Nanobody design against a Sphingomonas short chain dehydrogenase-like protein

The target was a short chain dehydrogenase-like proteobacteria domain-containing protein from Sphingomonas, possibly a single domain of it.

Target sequence: MVRLTLESDGDIVSLIRRAEAESIVVVVQASANALWTALARAAIPPLAIERAPDCRVNAVFAEEGAREDDVDAAAVFLDHARSTTGQIIDVRPPGLG

Starting nanobody (VHH): QVQLVESGGGLVQSGDSLRLSCTASGRTENIPFRGWYRQAPGKRRELVADILWDGSTYYADSVKGRFTISRDNTKDTVYLQMNSLKPEDTAVYYCNALEDVGGELYWGKGTQVTVSS

Predicted starting complex, target first:
């Protein structure tokens, strides 16, 4: 199992395709580039299909200000939920409401 | 929104047992994931155990065989049974919950566990 970090403007397709694991969780960092963020999000389900059944692919999208403990817990869940692939969890900063 | 309250911490001797409880209140119907974390002074918060909605469990290697996570859905409560406690288990123990819809993470305020030799 592997946890990957994707920085703004990174190539999510190459990052996931090069990884060798039974479970991939990609942590996508916050970006001011909305188009890039939307494209990265859209890539997750197709990449999960491409890697199935041998490798699950899930992602955490960390919003600006998200706590590291929250991002970590979301990634742990996605890794431990063995029937889960192609899923996205958005982690927001505290005090949203 | 969900509130989590831990209880059961305390000061014990090496080899003793403790049982921690974490009771959830509020909108609890969509919580697929409950876990226990701990944080020792000067260290990062680390996963101890978790339990998913389907009953599957995970344990950190350092506690496997000594700790057991369990759930009572009628009380919205998750337990951590800690046997054969060691000084290395000394930490603040936090429970958490991940809400299915919206992906919101909730944490308790923590309960101190101190194991003396």
């Amino acid at each position: 199992m592997v946890r990957l970090t994707l920085e703004s403007d990174g190539d999510i397709v190459s990052l996931i395709r090069r990884a060798e694991a039974e479970s991939i969780v990609v942590v996508v960092q916050a970006s001011a580039n909305a188009l890039w963020t939307a494209l990265a999000r859209a890539a997750i389900p197709p990449l999960a299909i491409e890697r199935a059944p041998d490798c699950r692919v899930n992602a955490v999208f960390a919003e600006e200000g998200a706590r590291e403990d929250d991002v970590d817990a979301a990634a742990v869940f996605l890794d431990h939920a063995r029937s889960t692939t192609g899923q996205i969890i958005d982690v927001r900063p505290p005090g949203l409401g | 929104q969900v509130q989590l309250v831990e209880s059961g911490g305390g000061l014990v001797q090496s080899g003793d047992s403790l049982r921690l409880s974490c009771t959830a209140s509020g909108r609890t119907e969509n919580i697929p994931f409950r876990g226990w974390y701990r944080q020792a002074p000067g260290k990062r918060r680390e996963l101890v155990a978790d339990i998913l909605w389907d009953g599957s469990t995970y344990y950190a290697d350092s506690v496997k065989g000594r700790f057991t996570i369990s759930r009572d859905n009628t009380k919205d409560t998750v337990y951590l049974q800690m046997n054969s406690l060691k000084p290395e288990d000394t930490a603040v123990y936090y429970c958490n919950a991940l809400e299915d819809v919206g992906g919101e993470l909730y944490w308790g305020k923590g309960t101190q566990v101190t194991v003396s030799s």

The site ran along a helix with an acidic end (E68, D69, D70), a nonpolar middle (A73, A74, V76, F77) and H80 at the far end. Beside it lay a loop containing A81 and R82, and a strand from I89 to V91 that led into R92. Nanobody residues are numbered sequentially along the chain. All structures here were predicted and every statement about binding was inferred from them, with nothing measured.

Mutant 1. D50->H replaced a CDR2 aspartate that hydrogen-bonded to the target's H80. The mutant ranked far lower than the starting design. The histidine kept a bond to H80 and packed against V76 and F77, while the binder's F33 and L98 reached the target's A81 and I89. However, binder P32 lost target F77, L105 lost A73, and R45 lost its salt bridge to D69. The bulkier ring probably shifted the nanobody on the helix.

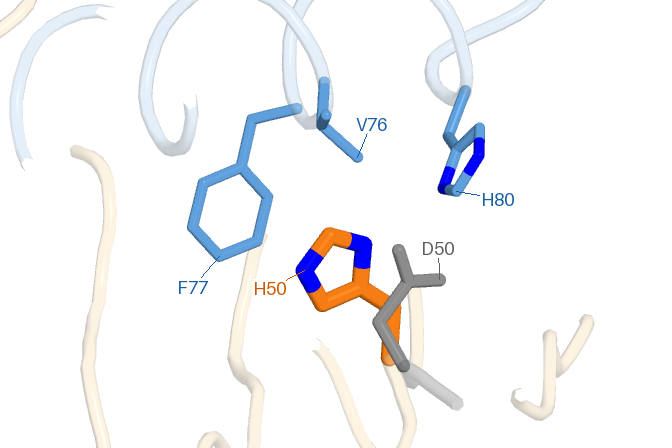
D50->H with target V76, F77 and H80; close-ups show the old side chain in gray, the new one in orange and target residues in blue. In every panel, a dashed line is a polar contact in that particular model; the text follows the consensus of the predictions, so the two can differ.

Mutant 2. G102->D added a side chain in CDR3, where the glycine had only grazed the target's D90. The edit was expected to enhance affinity and was carried forward. The new residue made a backbone hydrogen bond with the target's R92. Such a bond needs no particular side chain, so the benefit may have come from replacing a flexible glycine and steadying the loop.

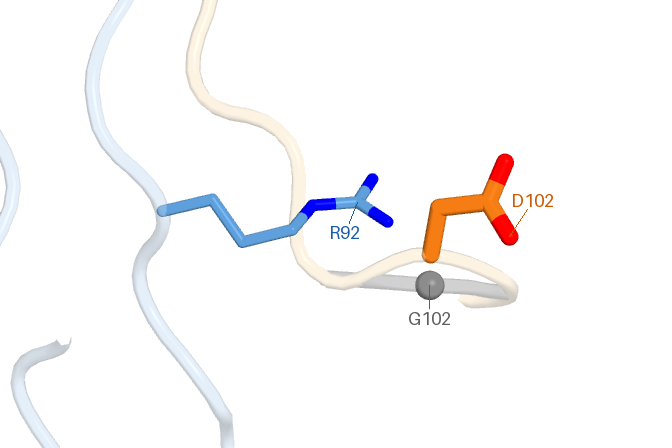
G102->D with target R92.

Mutant 3. D102->F put an aromatic ring in place of that aspartate, with its backbone bond to target R92. The ranking was essentially unchanged, and D102 stayed. Phenylalanine only brushed the target's D90 and R92, which suggested that neither the negative charge nor the bond was essential.

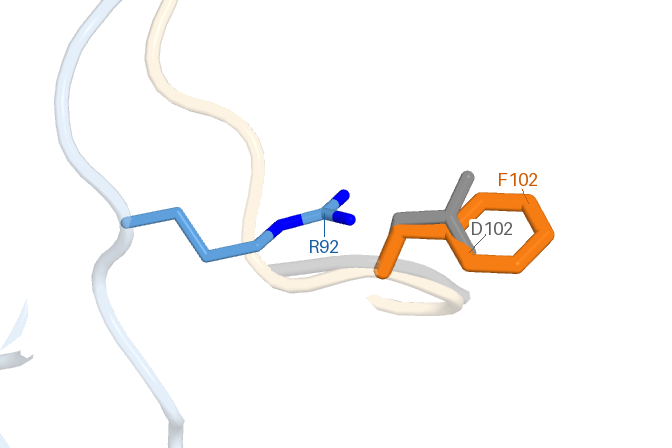
D102->F with target R92.

Mutant 4. P32->Y changed a CDR1 proline that rested against the target's F77. A large reduction in affinity was expected. Tyrosine also packed on F77, so the contacts did not explain the drop. Proline's rigid ring may have been holding CDR1 in a suitable shape.

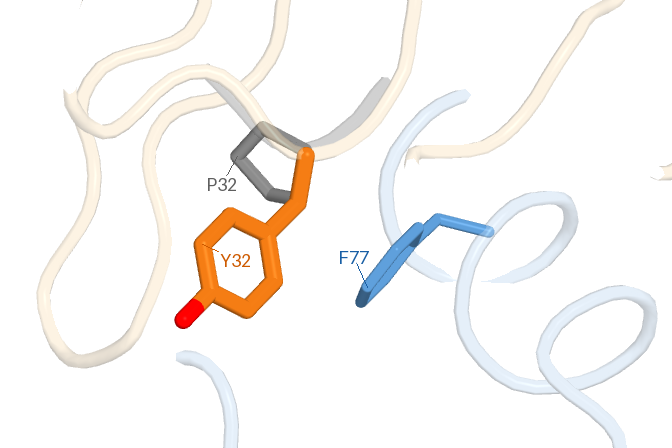
P32->Y with target F77.

Mutant 5. Y58->V shortened a CDR2 residue that lay against the target's H80. This ranked far below the best design so far. Valine still touched H80, and the binder's D50 now met F77, but binder P32, F33 and R45 lost their packing on target F77, V76 and D69, respectively. A branched, wholly nonpolar side chain may have suited this polar end of the site poorly, unsettling the rest of the interface.

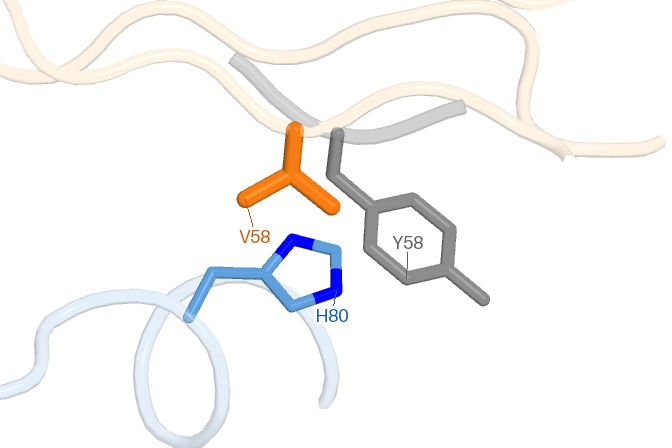
Y58->V with target H80.

Mutant 6. F33->L removed a CDR1 ring that packed on the target's V76 and F77. The edit was expected to reduce affinity sharply. Leucine made no steady contact with the target. Being hydrophobic was apparently not enough, and the reach and flat face of phenylalanine were probably needed to cover this patch.

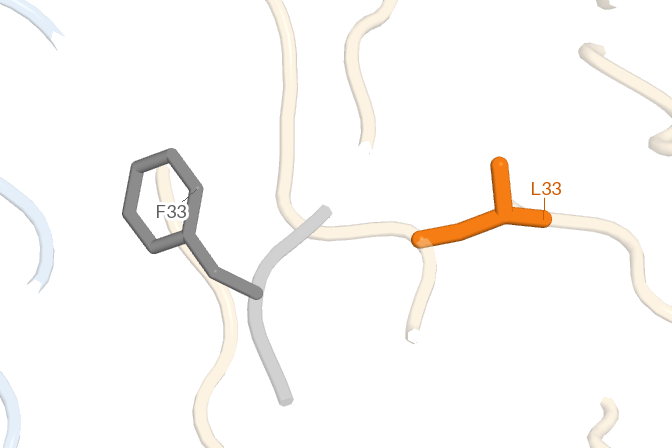
F33->L, with the old binder laid onto the new pose and no target residue close enough to draw.

Mutant 7. L105->Y enlarged a CDR3 residue that sat against the target's D70 and A73. The mutant ranked much lower. Tyrosine kept those contacts and added A74 and V91, so touching more of the target did not make a better design. One possible cost was placing its polar hydroxyl among nonpolar side chains.

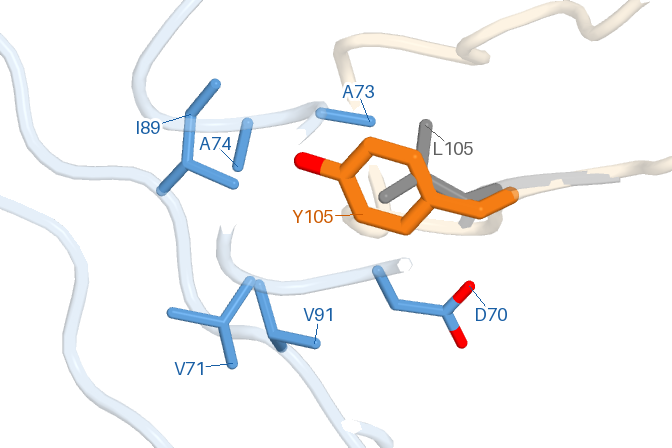
L105->Y with target D70, A73, A74 and V91 among the residues drawn.

Mutant 8. G103->T replaced a CDR3 glycine that made only glancing contact with the target's I89 and D90. Predicted affinity held about level, and the edit was not kept. Threonine packed on I89, suggesting that there was room for a small side chain but little to gain from it.

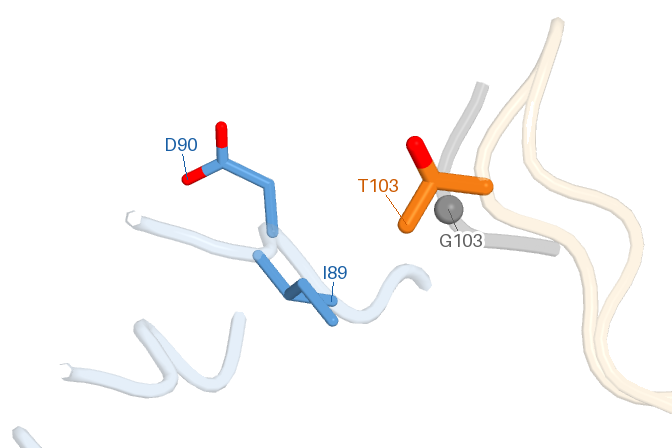
G103->T with target I89 and D90.

Mutant 9. Y58->K exchanged the tyrosine lying on target H80 for a long, positively charged residue. Its rank fell far below that of the best design so far. Lysine still packed on H80 and formed a salt bridge with the target's D79. An exposed salt bridge often contributes little, and this one may have been outweighed by the cost of ordering a flexible chain or bringing positive charge near the target's R82.

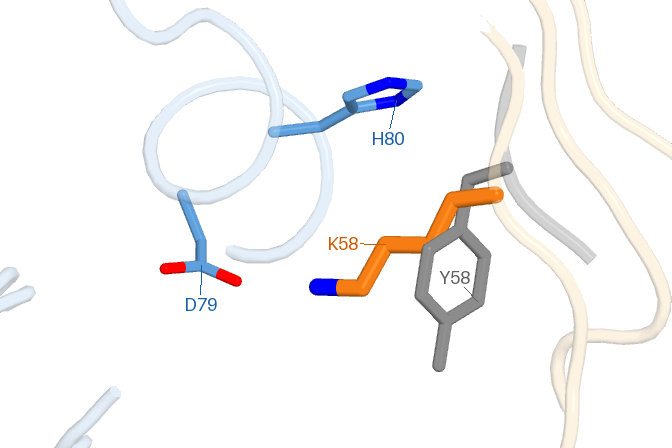
Y58->K with target D79 and H80.

Mutant 10. F33->L and L105->A came together, shrinking the residue on target V76 and F77 and the one on target D70 and A73. The pair was expected to reduce affinity. L33 again had no steady contact, and A105 retained only D70. Lost nonpolar packing was the likely cause, but F33->L alone had already ranked far lower, so no separate penalty could be assigned to the alanine.

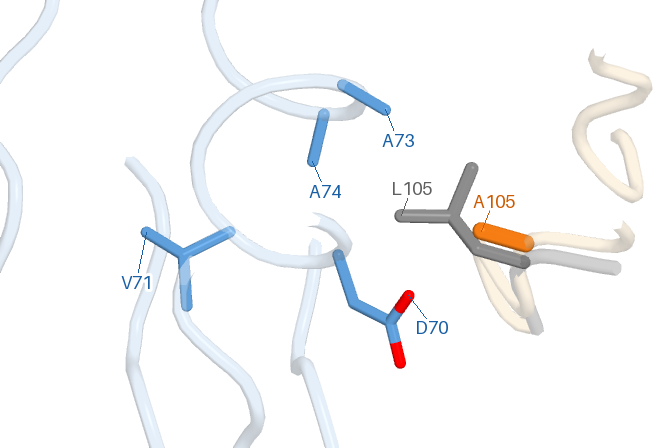
L105->A, one edit of the pair, with target D70, V71, A73 and A74.

Mutant 11. D102->Y tried another aromatic residue at the position that made a backbone bond to target R92. It ranked about even with the best design so far, which stayed in place. Tyrosine scarcely touched R92, and elsewhere the binder's R44 lost a salt bridge to the target's E68. With aspartate, phenylalanine and tyrosine faring alike, side-chain identity seemed to matter little once the glycine was gone.

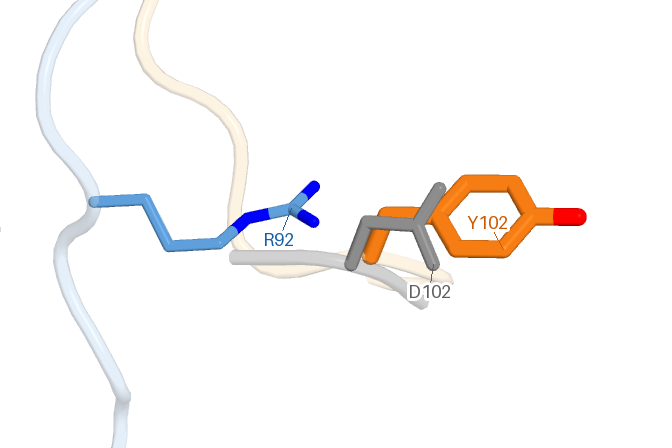
D102->Y with target R92.

Mutant 12. D50->S substituted a smaller, neutral residue for the aspartate bonded to target H80. Affinity was expected to be greatly reduced. Serine lost the bond and hardly reached H80. Since histidine had kept a bond and also fared badly, this position probably depended on aspartate's particular length and charge.

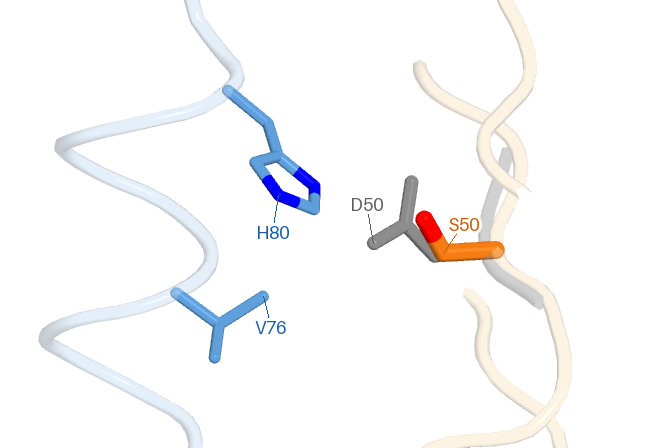
D50->S with target V76 and H80.

Mutant 13. Y58->N placed a short amide where tyrosine packed on the target's H80. The mutant ranked higher and became the best design so far. Asparagine preserved the packing and added a hydrogen bond to the target's R82. Its flat, neutral, polar group plausibly suited both neighbors, whereas valine could form no side-chain hydrogen bond and lysine shared the arginine's charge.

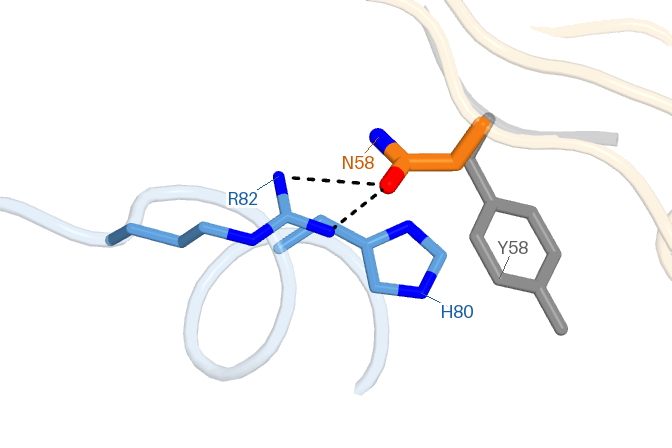
Y58->N with target H80 and R82.

Mutant 14. D100->G and E104->Q removed acidic groups from CDR3. D100 had no steady target contact, and E104 only skimmed the target's R92. Together the edits were expected to enhance affinity, and both were carried forward. G100 still made no steady contact, while Q104 hydrogen-bonded to the backbone of target D90 and R92 and packed on R92. The binder's L105 gained target A74, and D102 lost its backbone bond to R92. Unlike glutamate, glutamine can donate hydrogen bonds, which may have helped along the strand. Glycine could also have let the loop settle differently, and neither edit was tested alone.

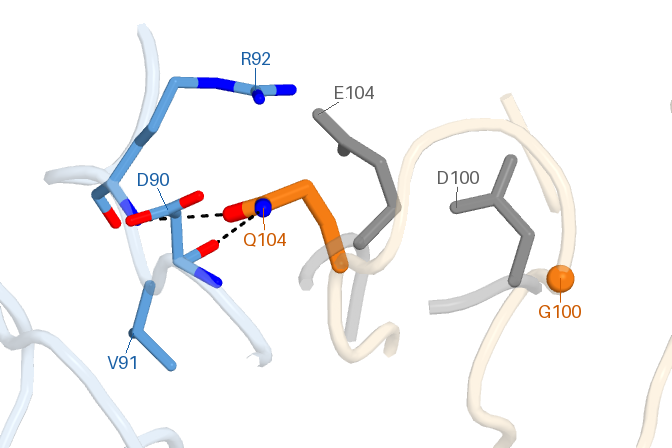
E104->Q, made together with D100->G, with target D90, V91 and R92.

Mutant 15. L105->R introduced a positive charge in place of the leucine that now packed on target D70, A73 and A74. The mutant ranked far lower, and its position on the target could not be predicted with confidence. No new contacts could therefore be trusted. Despite the acidic D70 nearby, a charged group was probably a poor match for the alanine surface.

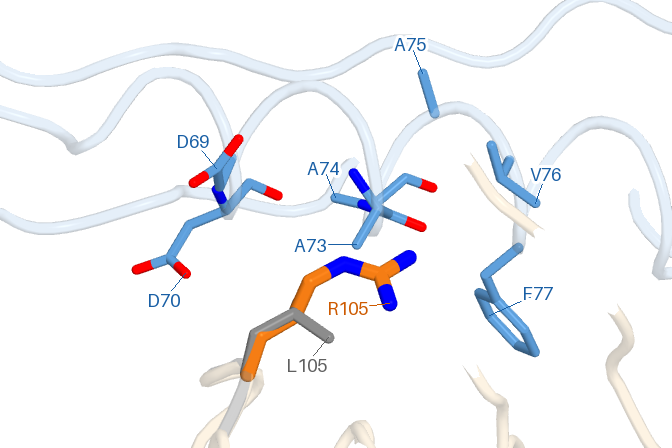
L105->R, with the mutant laid onto the earlier design's pose and target D70, A73 and A74 among the residues drawn.

Mutant 16. L105->F put a nonpolar ring in place of the same leucine on target D70, A73 and A74. Little change in affinity was expected, and leucine was retained. Phenylalanine packed on A73 and A74 but not D70, and the binder's Y37 and W107 lost contact with A73. Its tolerance suggested that tyrosine's problem had been the hydroxyl more than the ring, although the two were tested in different backgrounds.

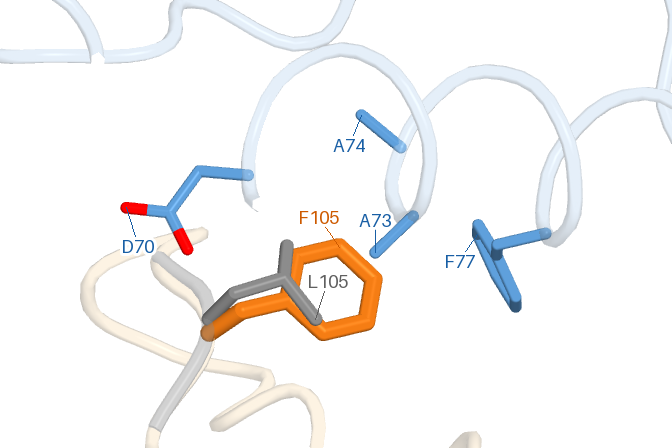
L105->F with target D70, A73, A74 and F77.

The best design overall was mutant 14, which carried Y58->N, D100->G, G102->D and E104->Q. It ranked far higher than the starting design, and its interface was predicted with confidence.

Final sequence: QVQLVESGGGLVQSGDSLRLSCTASGRTENIPFRGWYRQAPGKRRELVADILWDGSTNYADSVKGRFTISRDNTKDTVYLQMNSLKPEDTAVYYCNALEGVDGQLYWGKGTQVTVSS

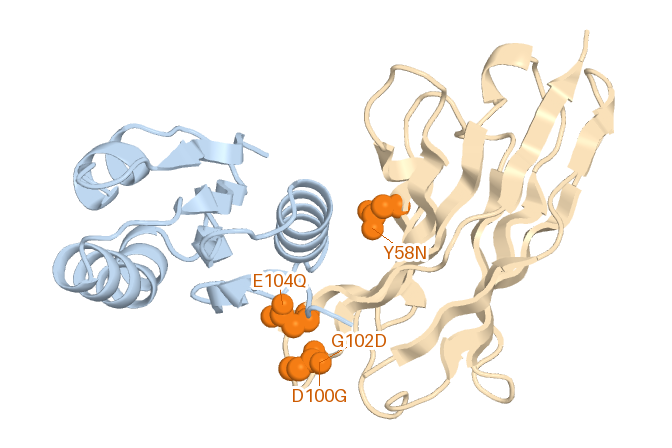
The final complex, with the target in pale blue, the binder in pale orange and side chains that differ from the start as orange spheres.

The predictions favored a binder that covered the nonpolar middle of the helix closely. Binder P32 and F33, supported by W53 and L98, packed on target F77, with F33 also covering V76. Position 105 suited a hydrophobic residue, leucine or phenylalanine, over target A73 and A74. At the acidic end, binder R44 and R45 formed salt bridges with target E68 and D69, and W107 hydrogen-bonded to D70, although these framework residues were never varied.

Around target H80 and R82, the predictions favored short polar side chains, with aspartate at binder position 50 and asparagine at 58. Along target D90 to R92 they favored glutamine at 104 in combination with glycine at 100, while 102 accepted acidic or aromatic replacements for glycine and 103 tolerated threonine. They argued against tyrosine at 32, leucine at 33, histidine or serine at 50, valine or lysine at 58, and tyrosine or arginine at 105. An extra contact or salt bridge was not enough by itself to raise predicted affinity.